# A nanobody against a Clostridium acyl carrier-related protein

A phenylalanine on a helix was the most distinctive residue of this site, an aromatic ring among aliphatic and charged neighbours. It belonged to the target, a peptide maturation system acyl carrier-related protein from Clostridium, possibly represented here by a single domain. The binder was a nanobody (VHH). All structures and binding effects described here were computed, and none was observed experimentally.

Target sequence: MKSSIINNIFIRRTGIDFQKNIQLQNVSLLGEQIGIKPRDLVLILFDIEKEMGISVSADYINVGKFNTYENILKCIDE

Starting nanobody: QVQLVESGGGLVQAGGSLTLSCVASGRISSNGAVGWFRQAPGKEREFVAAINWSDGSTNYADSVKGRFTISRDDAKNTVYLQMNSLKPEETAVYYCAAYAQLRGRTGLILYVYWGQGTQVTVSS

Computed backbone of the complex, before any changes:
């Protein structure tokens, strides 16, 4: 399932299991509470593109669509 | 809009050196960074090195410390990766990316552009 793939990517890159921490799914990934570094979010982006077989334009990312775990799931389900 | 073009890839023998270049068209955010990432066949993409635009500080993956040097030329809007003492396992496509965190309406957001990559092949 797409959600399982995304959850596994986040576990590998961040150590956070978002399926077990539902309260974090709508929290800013780059904000102080989660604190993912920008370079790590870039790596997560690359992993998503490779594992999902998709291409995500920079314009789409740069309007803030990759700011939370929940929003990333919404982007991928389109 | 920022476009990034990598160059300098090629074939080199183990123990050799290469310099990669990343030319940016457009402005790189002062609170951002330019970094190099690489992907070997059948492996996940990994971070190699980055240079922060605000203060020029550098960061390296442990596997390349002491052998690789990242630098920049602000006048040419170019970032360089000097790779020394190359190992066969460093055969990969090397990607340049410019990225920043910016304050958006609902918090911090990722701002990113990346190039199409340049092939480095290290023969044993």
């Amino acid at each position: 399932m797409k959600s399982s793939i995304i959850n596994n990517i986040f576990i590998r890159r961040t150590g956070i299991d978002f399926q077990k921490n539902i309260q974090l799914q709508n929290v800013s990934l780059l904000g102080e509470q989660i604190g993912i570094k920008p370079r790590d979010l870039v790596l997560i982006l690359f992993d998503i593109e490779k594992e999902m077989g998709i291409s995500v334009s920079a314009d789409y990312i740069n309007v803030g669509k990759f700011n939370t775990y929940e929003n990333i799931l919404k982007c991928i389900d389109e | 809009q920022v476009q990034l073009v990598e160059s300098g890839g090629g074939l080199v023998q183990a123990g050799g050196s290469l310099t990669l270049s990343c030319v940016a068209s457009g402005r790189i955010s002062s609170n951002g960074a330019v970094g190099w990432f690489r992907q070997a066949p059948g492996k996940e993409r990994e971070f190699v090195a980055a240079i922060n635009w605000s203060d020029g500080s550098t960061n390296y993956a442990d596997s390349v410390k002491g052998r690789f040097t990242i630098s920049r030329d602000d006048a040419k809007n170019t970032v360089y990766l000097q790779m020394n003492s190359l190992k066969p396992e460093e055969t990969a496509v090397y990607y340049c990316a410019a990225y920043a965190q910016l304050r958006g309406r609902t918090g911090l957001i990722l701002y990113v552009y990346w190039g199409q990559g340049t092939q480095v092949t290290v023969s044993s």

Numbering runs sequentially along each chain, without an antibody scheme. Initially, the binder's framework residues Phe37, Arg45 and Trp114 lay against that phenylalanine, target Phe46, while CDR3 reached across target Pro38, Val42, Ile61 and Asn62. All substitutions were in the binder, each trial being made on the running best and compared with it.

## Tyr99Gly + Tyr113Thr

The Tyr99Gly + Tyr113Thr variant was predicted to leave the binder less able to bind. In CDR3, Tyr99 had packed against target Pro38, Arg39 and Val42, while Tyr113 had touched target Ala58 and hydrogen-bonded to Asn62. No reliable pose emerged without the two rings, and either loss could have been responsible.

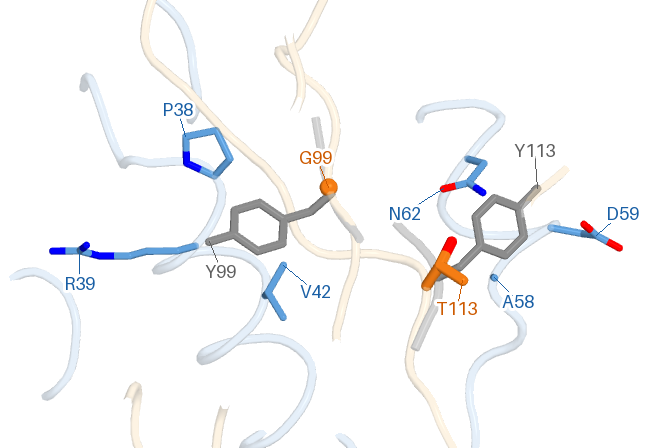
Tyr99Gly + Tyr113Thr laid onto the earlier pose near target Pro38, Val42 and Asn62, with old side chains gray, new ones orange and target residues blue. Throughout, dashed lines are the polar contacts of just the one model drawn; the text follows the consensus of the predictions, so the two can differ.

## Tyr99Arg + Tyr113Asp

For this binder, Tyr99Arg + Tyr113Asp greatly hindered predicted binding. Charges replaced the same two rings, and the complex could not be modelled with confidence. Arginine may have been unwelcome beside target Arg39, although the aspartate's share was unknown.

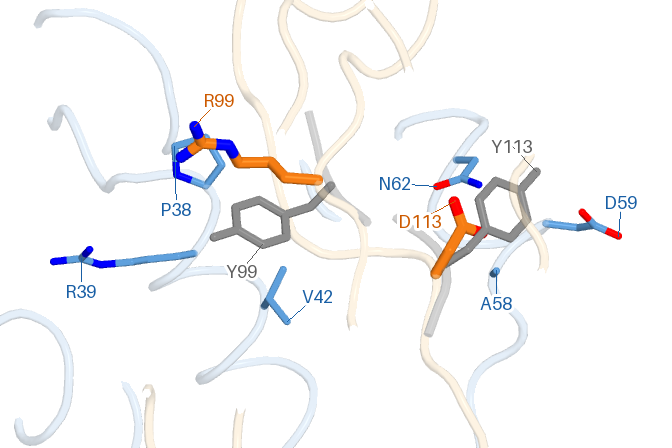
Tyr99Arg + Tyr113Asp laid onto the earlier pose near target Arg39, Ala58 and Asn62.

## Asn59Trp + Val112Met

With Asn59Trp + Val112Met, computed binding got worse. Asn59 in CDR2 had only grazed target Arg39, whereas Val112 in CDR3 had packed on target Ile61 and made a backbone hydrogen bond to Asn62. Either larger replacement might have crowded the interface, but the pose was too uncertain to tell.

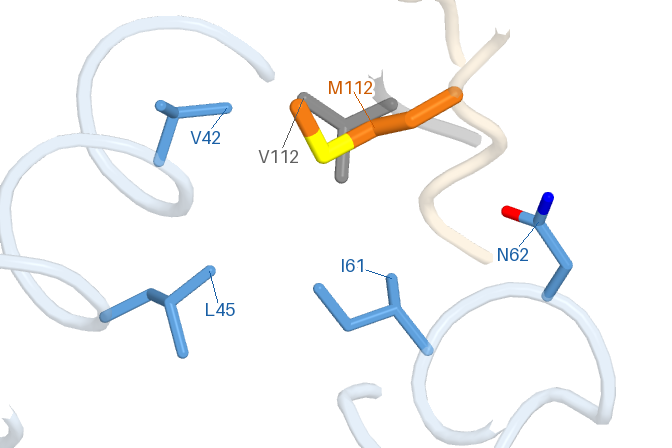
Val112Met near target Val42, Leu45, Ile61 and Asn62.

## Tyr111Ala

The Tyr111Ala variant was predicted to bind about as well as before. The CDR3 tyrosine had rested on target Asn62, which alanine hardly reached. Binder Val112 gained target Val42, among other changes, while binder Phe37 lost target Phe46. The ring appeared dispensable, but the starting design remained the running best.

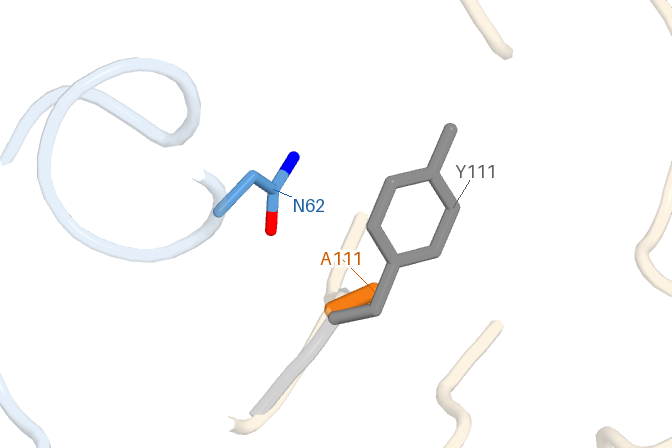
Tyr111Ala beside target Asn62.

## Tyr99His + Tyr111Phe

Tyr99His + Tyr111Phe severely hindered modelled binding. Both positions stayed aromatic, yet no dependable pose was found. Since position 111 had tolerated alanine, suspicion fell on the smaller, more polar histidine facing target Pro38 and Val42.

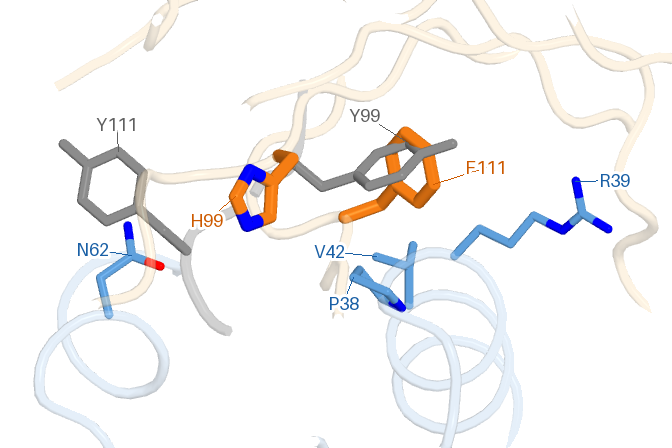
Tyr99His + Tyr111Phe laid onto the earlier pose near target Pro38, Val42 and Asn62.

## Leu110Thr + Tyr111Ala

When it came to Leu110Thr + Tyr111Ala, predicted binding got better, and this became the running best. Leu110 in CDR3 had packed against target Pro38, Leu41, Val42 and Ile61, whereas both new residues merely brushed Ile61. The pose shifted: binder Val112 and Trp114 gained target Val42, and Val112 gave up Ile61 and its hydrogen bond to Asn62.

Because Tyr111Ala alone had been neutral, threonine probably made the difference, at least in this pairing. Removing a well-packed leucine may have let the loop settle more favorably.

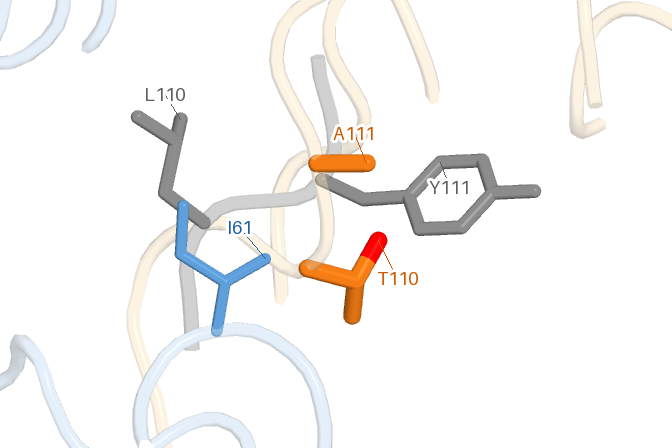
Leu110Thr + Tyr111Ala near target Ile61, with the old binder laid onto the new pose.

## Tyr99Val

The Tyr99Val variant was predicted to be far less able to bind. Tyrosine had still covered target Pro38 and Val42, and valine yielded no trustworthy pose. This lone substitution suggested that hydrophobicity was not enough without the ring's reach and flat face.

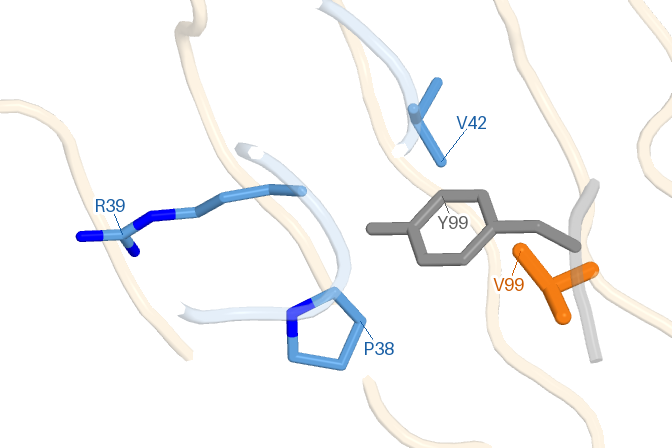
Tyr99Val laid onto the earlier pose near target Pro38, Arg39 and Val42.

## Arg105Asn + Ile109Tyr

Arg105Asn + Ile109Tyr sharply hindered computed binding. Within CDR3, Arg105 had made no lasting target contact, while Ile109 had packed on target Leu41. The variant could not be placed confidently. A bulky tyrosine in an aliphatic contact was the likelier cause, though it was not tested alone.

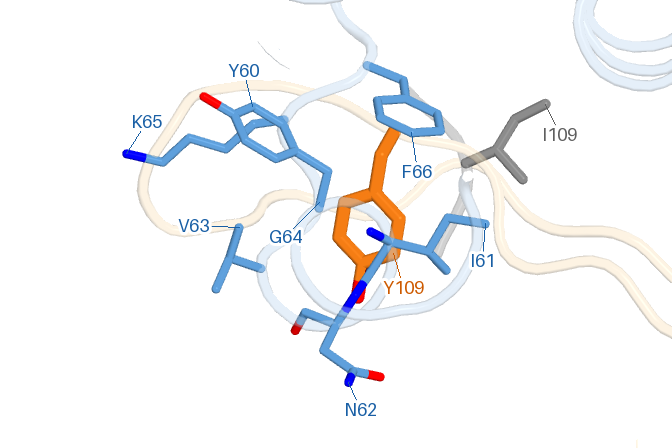
Ile109Tyr laid onto the earlier pose near target Ile61, Gly64 and Phe66.

## Arg105Ser + Thr110Leu

With Arg105Ser + Thr110Leu, predicted binding got worse. Position 105 stayed clear of the target, while the restored leucine returned to target Pro38, Leu41 and Val42. The pose moved, and binder Val112 recovered its hydrogen bond to target Asn62, but binder Asn59 lost one to target Arg39. Leucine seemed to favor a poorer arrangement despite its own good packing.

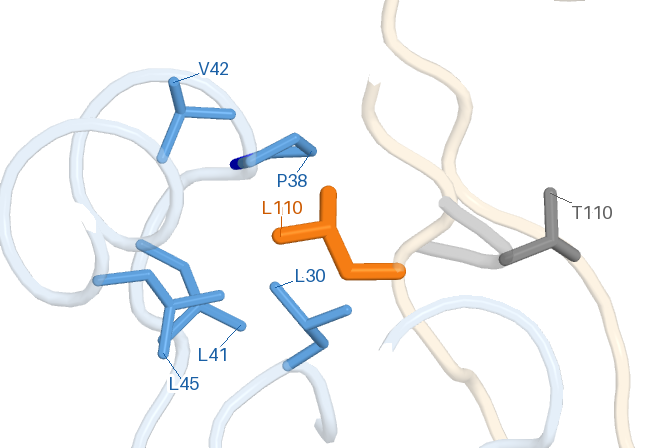
Thr110Leu near target Pro38, Leu41 and Val42, with the old binder laid onto the new pose.

## Tyr99His + Leu108Val

The Tyr99His + Leu108Val variant was expected to bind much more weakly. Tyr99 had lain on target Pro38 and Val42, and Leu108 in CDR3 on target Asn67. No credible pose remained, as with every earlier replacement of Tyr99, so little could be concluded about valine.

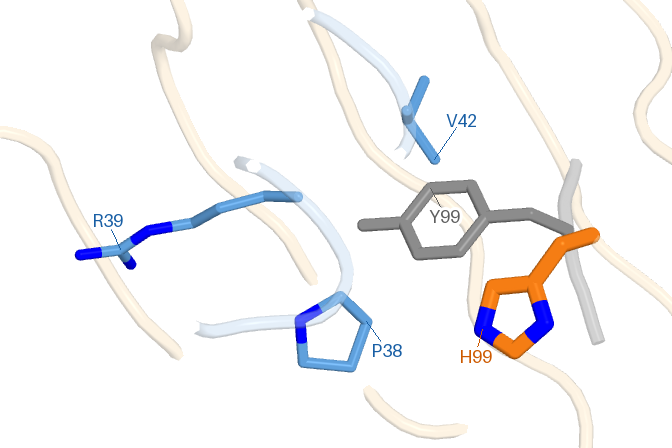
Tyr99His laid onto the earlier pose near target Pro38, Arg39 and Val42.

## Ala33Tyr

Ala33Tyr helped predicted binding and was carried forward. The CDR1 alanine had made no stable contact, whereas tyrosine just reached target Pro38. In CDR3, Thr106 gained a backbone hydrogen bond to target Ser28, Leu108 met target Gly64, and Ala111 met target Ala58. Aromatic rings pack well against proline, but so light a touch suggested that some benefit came indirectly through CDR3.

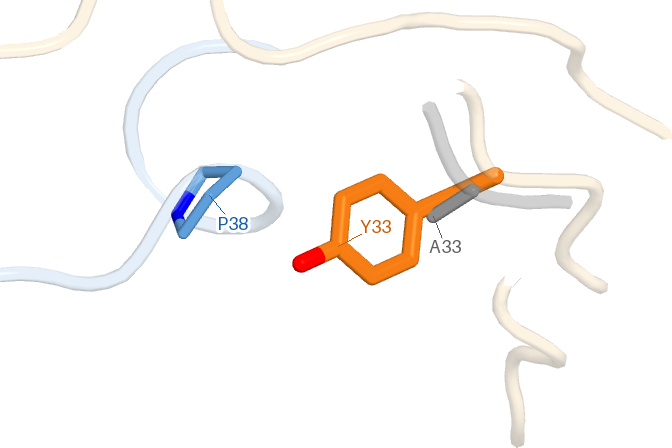
Ala33Tyr beside target Pro38.

## Leu108Val + Thr110Leu

For Leu108Val + Thr110Leu, modelled binding got much worse. Position 108 left target Gly64 and Asn67 for Leu30, and Leu110 again occupied target Pro38, Leu41 and Val42. In the shifted pose, binder Ile109 lost Pro38 and Leu41, and binder Thr106 lost its bond to target Ser28. Positions 109 and 110 appeared to compete for one hydrophobic patch.

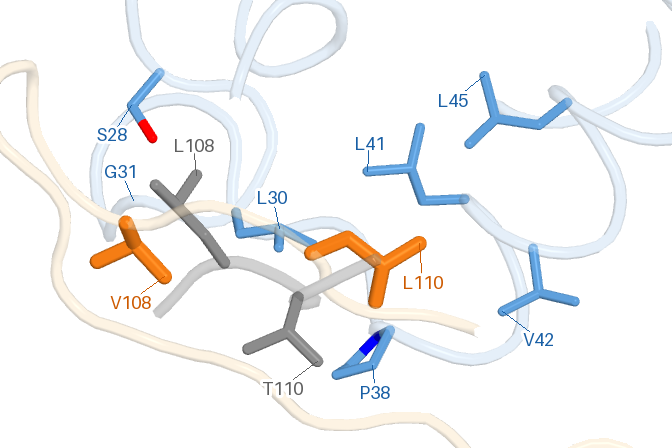
Leu108Val + Thr110Leu near target Leu30, Pro38 and Leu41, with the old binder laid onto the new pose.

## Ile109Val + Thr110Leu

The Ile109Val + Thr110Leu variant was predicted to leave the binder far less able to bind. Ile109 had packed on target Pro38, Leu41, Val42 and Phe66, but valine only skimmed Leu30, Asn62, Gly64 and Asn67. Leu110 took over most of the vacated patch as the pose shifted, and binder Thr106 and Leu108 lost contacts with the target's loops. This fitted the same competition, although valine's smaller size may also have mattered.

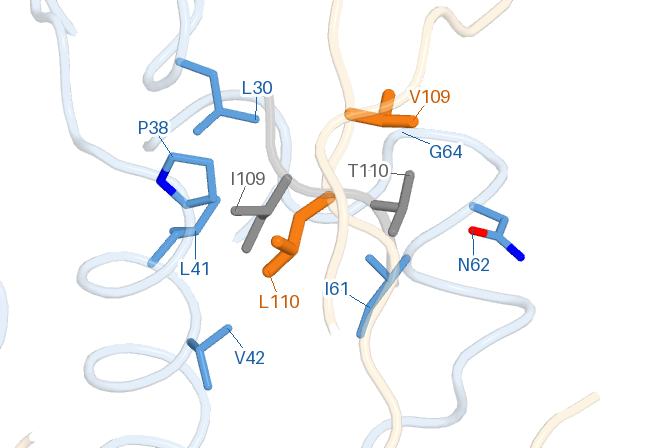
Ile109Val + Thr110Leu near target Pro38, Leu41 and Val42, with the old binder laid onto the new pose.

## Leu108Ala + Thr110Ser

Leu108Ala + Thr110Ser helped computed binding, giving a new running best. Ala108 kept the contacts with target Gly64 and Asn67, Ser110 remained barely in reach of target Ile61 and Asn62, and binder Tyr99 regained target Arg39. Smaller side chains may have eased the fit, but such similar contacts explained little, and neither substitution could be credited separately.

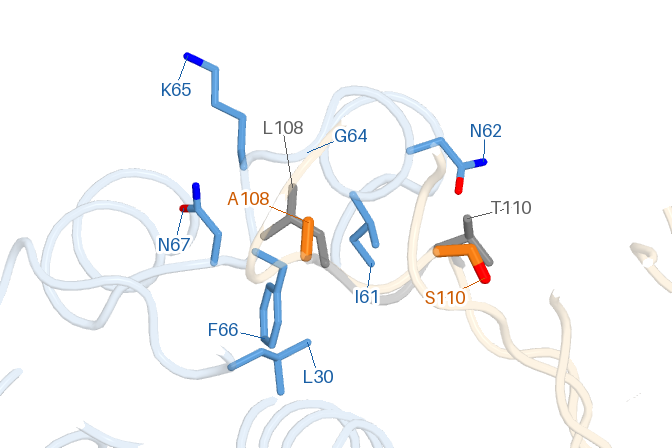
Leu108Ala + Thr110Ser near target Ile61, Asn62, Gly64 and Asn67.

## Tyr33Asn + Tyr99Gln

When it came to Tyr33Asn + Tyr99Gln, predicted binding fell steeply. Both tyrosines had packed on target Pro38, with Tyr99 also covering Arg39 and Val42. Polar amides were presumably poor substitutes on this largely nonpolar surface, and no convincing pose was obtained.

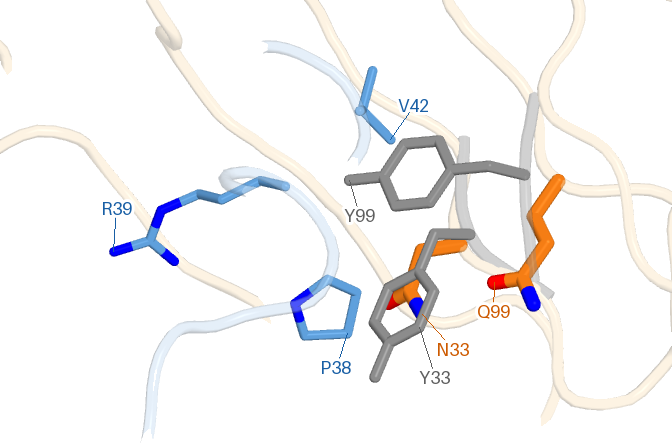
Tyr33Asn + Tyr99Gln laid onto the earlier pose near target Pro38, Arg39 and Val42.

## Tyr99His

The Tyr99His variant was predicted to be much less able to bind. Alone, it was enough to leave the pose unresolved. Histidine's smaller, more polar ring apparently could not replace tyrosine across target Pro38, Arg39 and Val42.

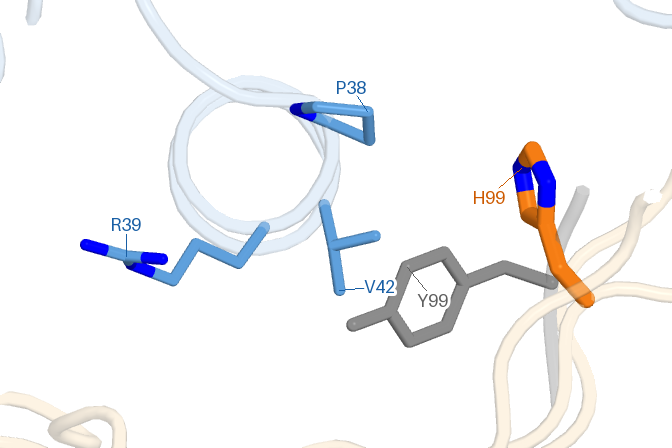
Tyr99His laid onto the earlier pose near target Pro38, Arg39 and Val42.

## Leu102Met + Gly107Asn

Leu102Met + Gly107Asn was roughly neutral for modelled binding and was not kept. In CDR3, position 102 traded target Asn62 for Gly64, and Asn107 hydrogen-bonded to target Ser28, which glycine had only grazed. Binder Phe37 lost target Val42 and binder Ala111 lost target Ala58, so gains and losses may have cancelled.

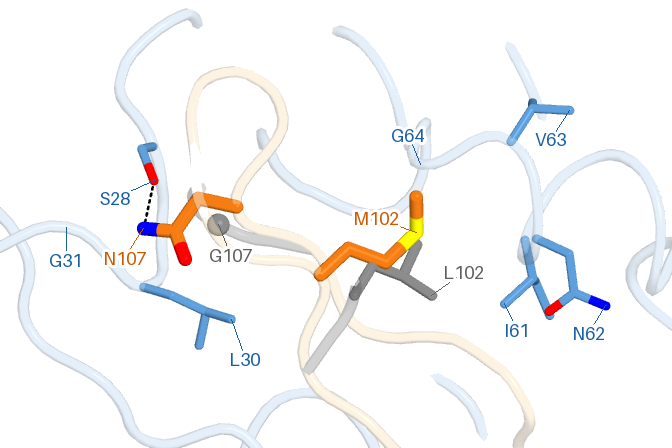
Leu102Met + Gly107Asn near target Ser28, Asn62 and Gly64.

## The best design and what the target wanted

The best design carried Ala33Tyr + Leu108Ala + Leu110Ser + Tyr111Ala. Its interface was modelled confidently, and it was predicted to bind far better than the start.

Final nanobody: QVQLVESGGGLVQAGGSLTLSCVASGRISSNGYVGWFRQAPGKEREFVAAINWSDGSTNYADSVKGRFTISRDDAKNTVYLQMNSLKPEETAVYYCAAYAQLRGRTGAISAVYWGQGTQVTVSS

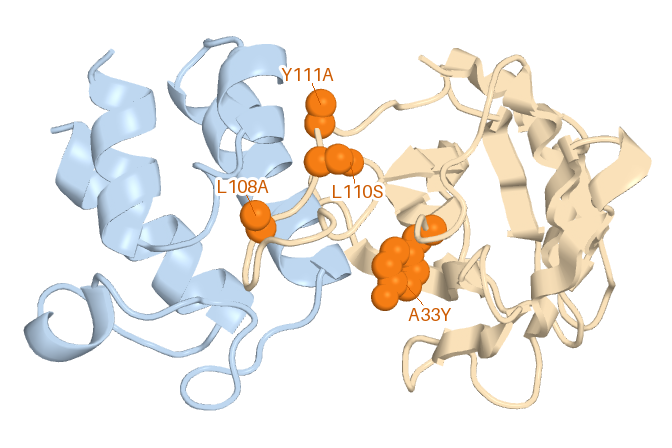
The final complex, with the target pale blue, the binder pale orange and side chains that differ from the start as orange spheres.

The predictions favored a binder that covered the target's helical patch of Pro38, Leu41 and Val42 with tyrosines at positions 33 and 99 and isoleucine at 109. Small residues suited the neighbouring positions: alanine at 108 and 111, and serine or threonine at 110.

The binder's framework supplied the other main contacts, though these were never tested by substitution. Aromatic Phe37, Phe47 and Trp114 together covered target Arg39, Val42, Leu43 and Phe46. Binder Arg45 also packed on Phe46, and binder Glu44 formed salt bridges with target Arg12 and Arg13, despite lying near the target's acidic Asp47 and Glu51.

Above all, the predictions argued against replacing Tyr99, since every variant that did so lost a well-defined pose. They also disfavored leucine at 110, which appeared to displace Ile109 and pull CDR3 out of its better arrangement.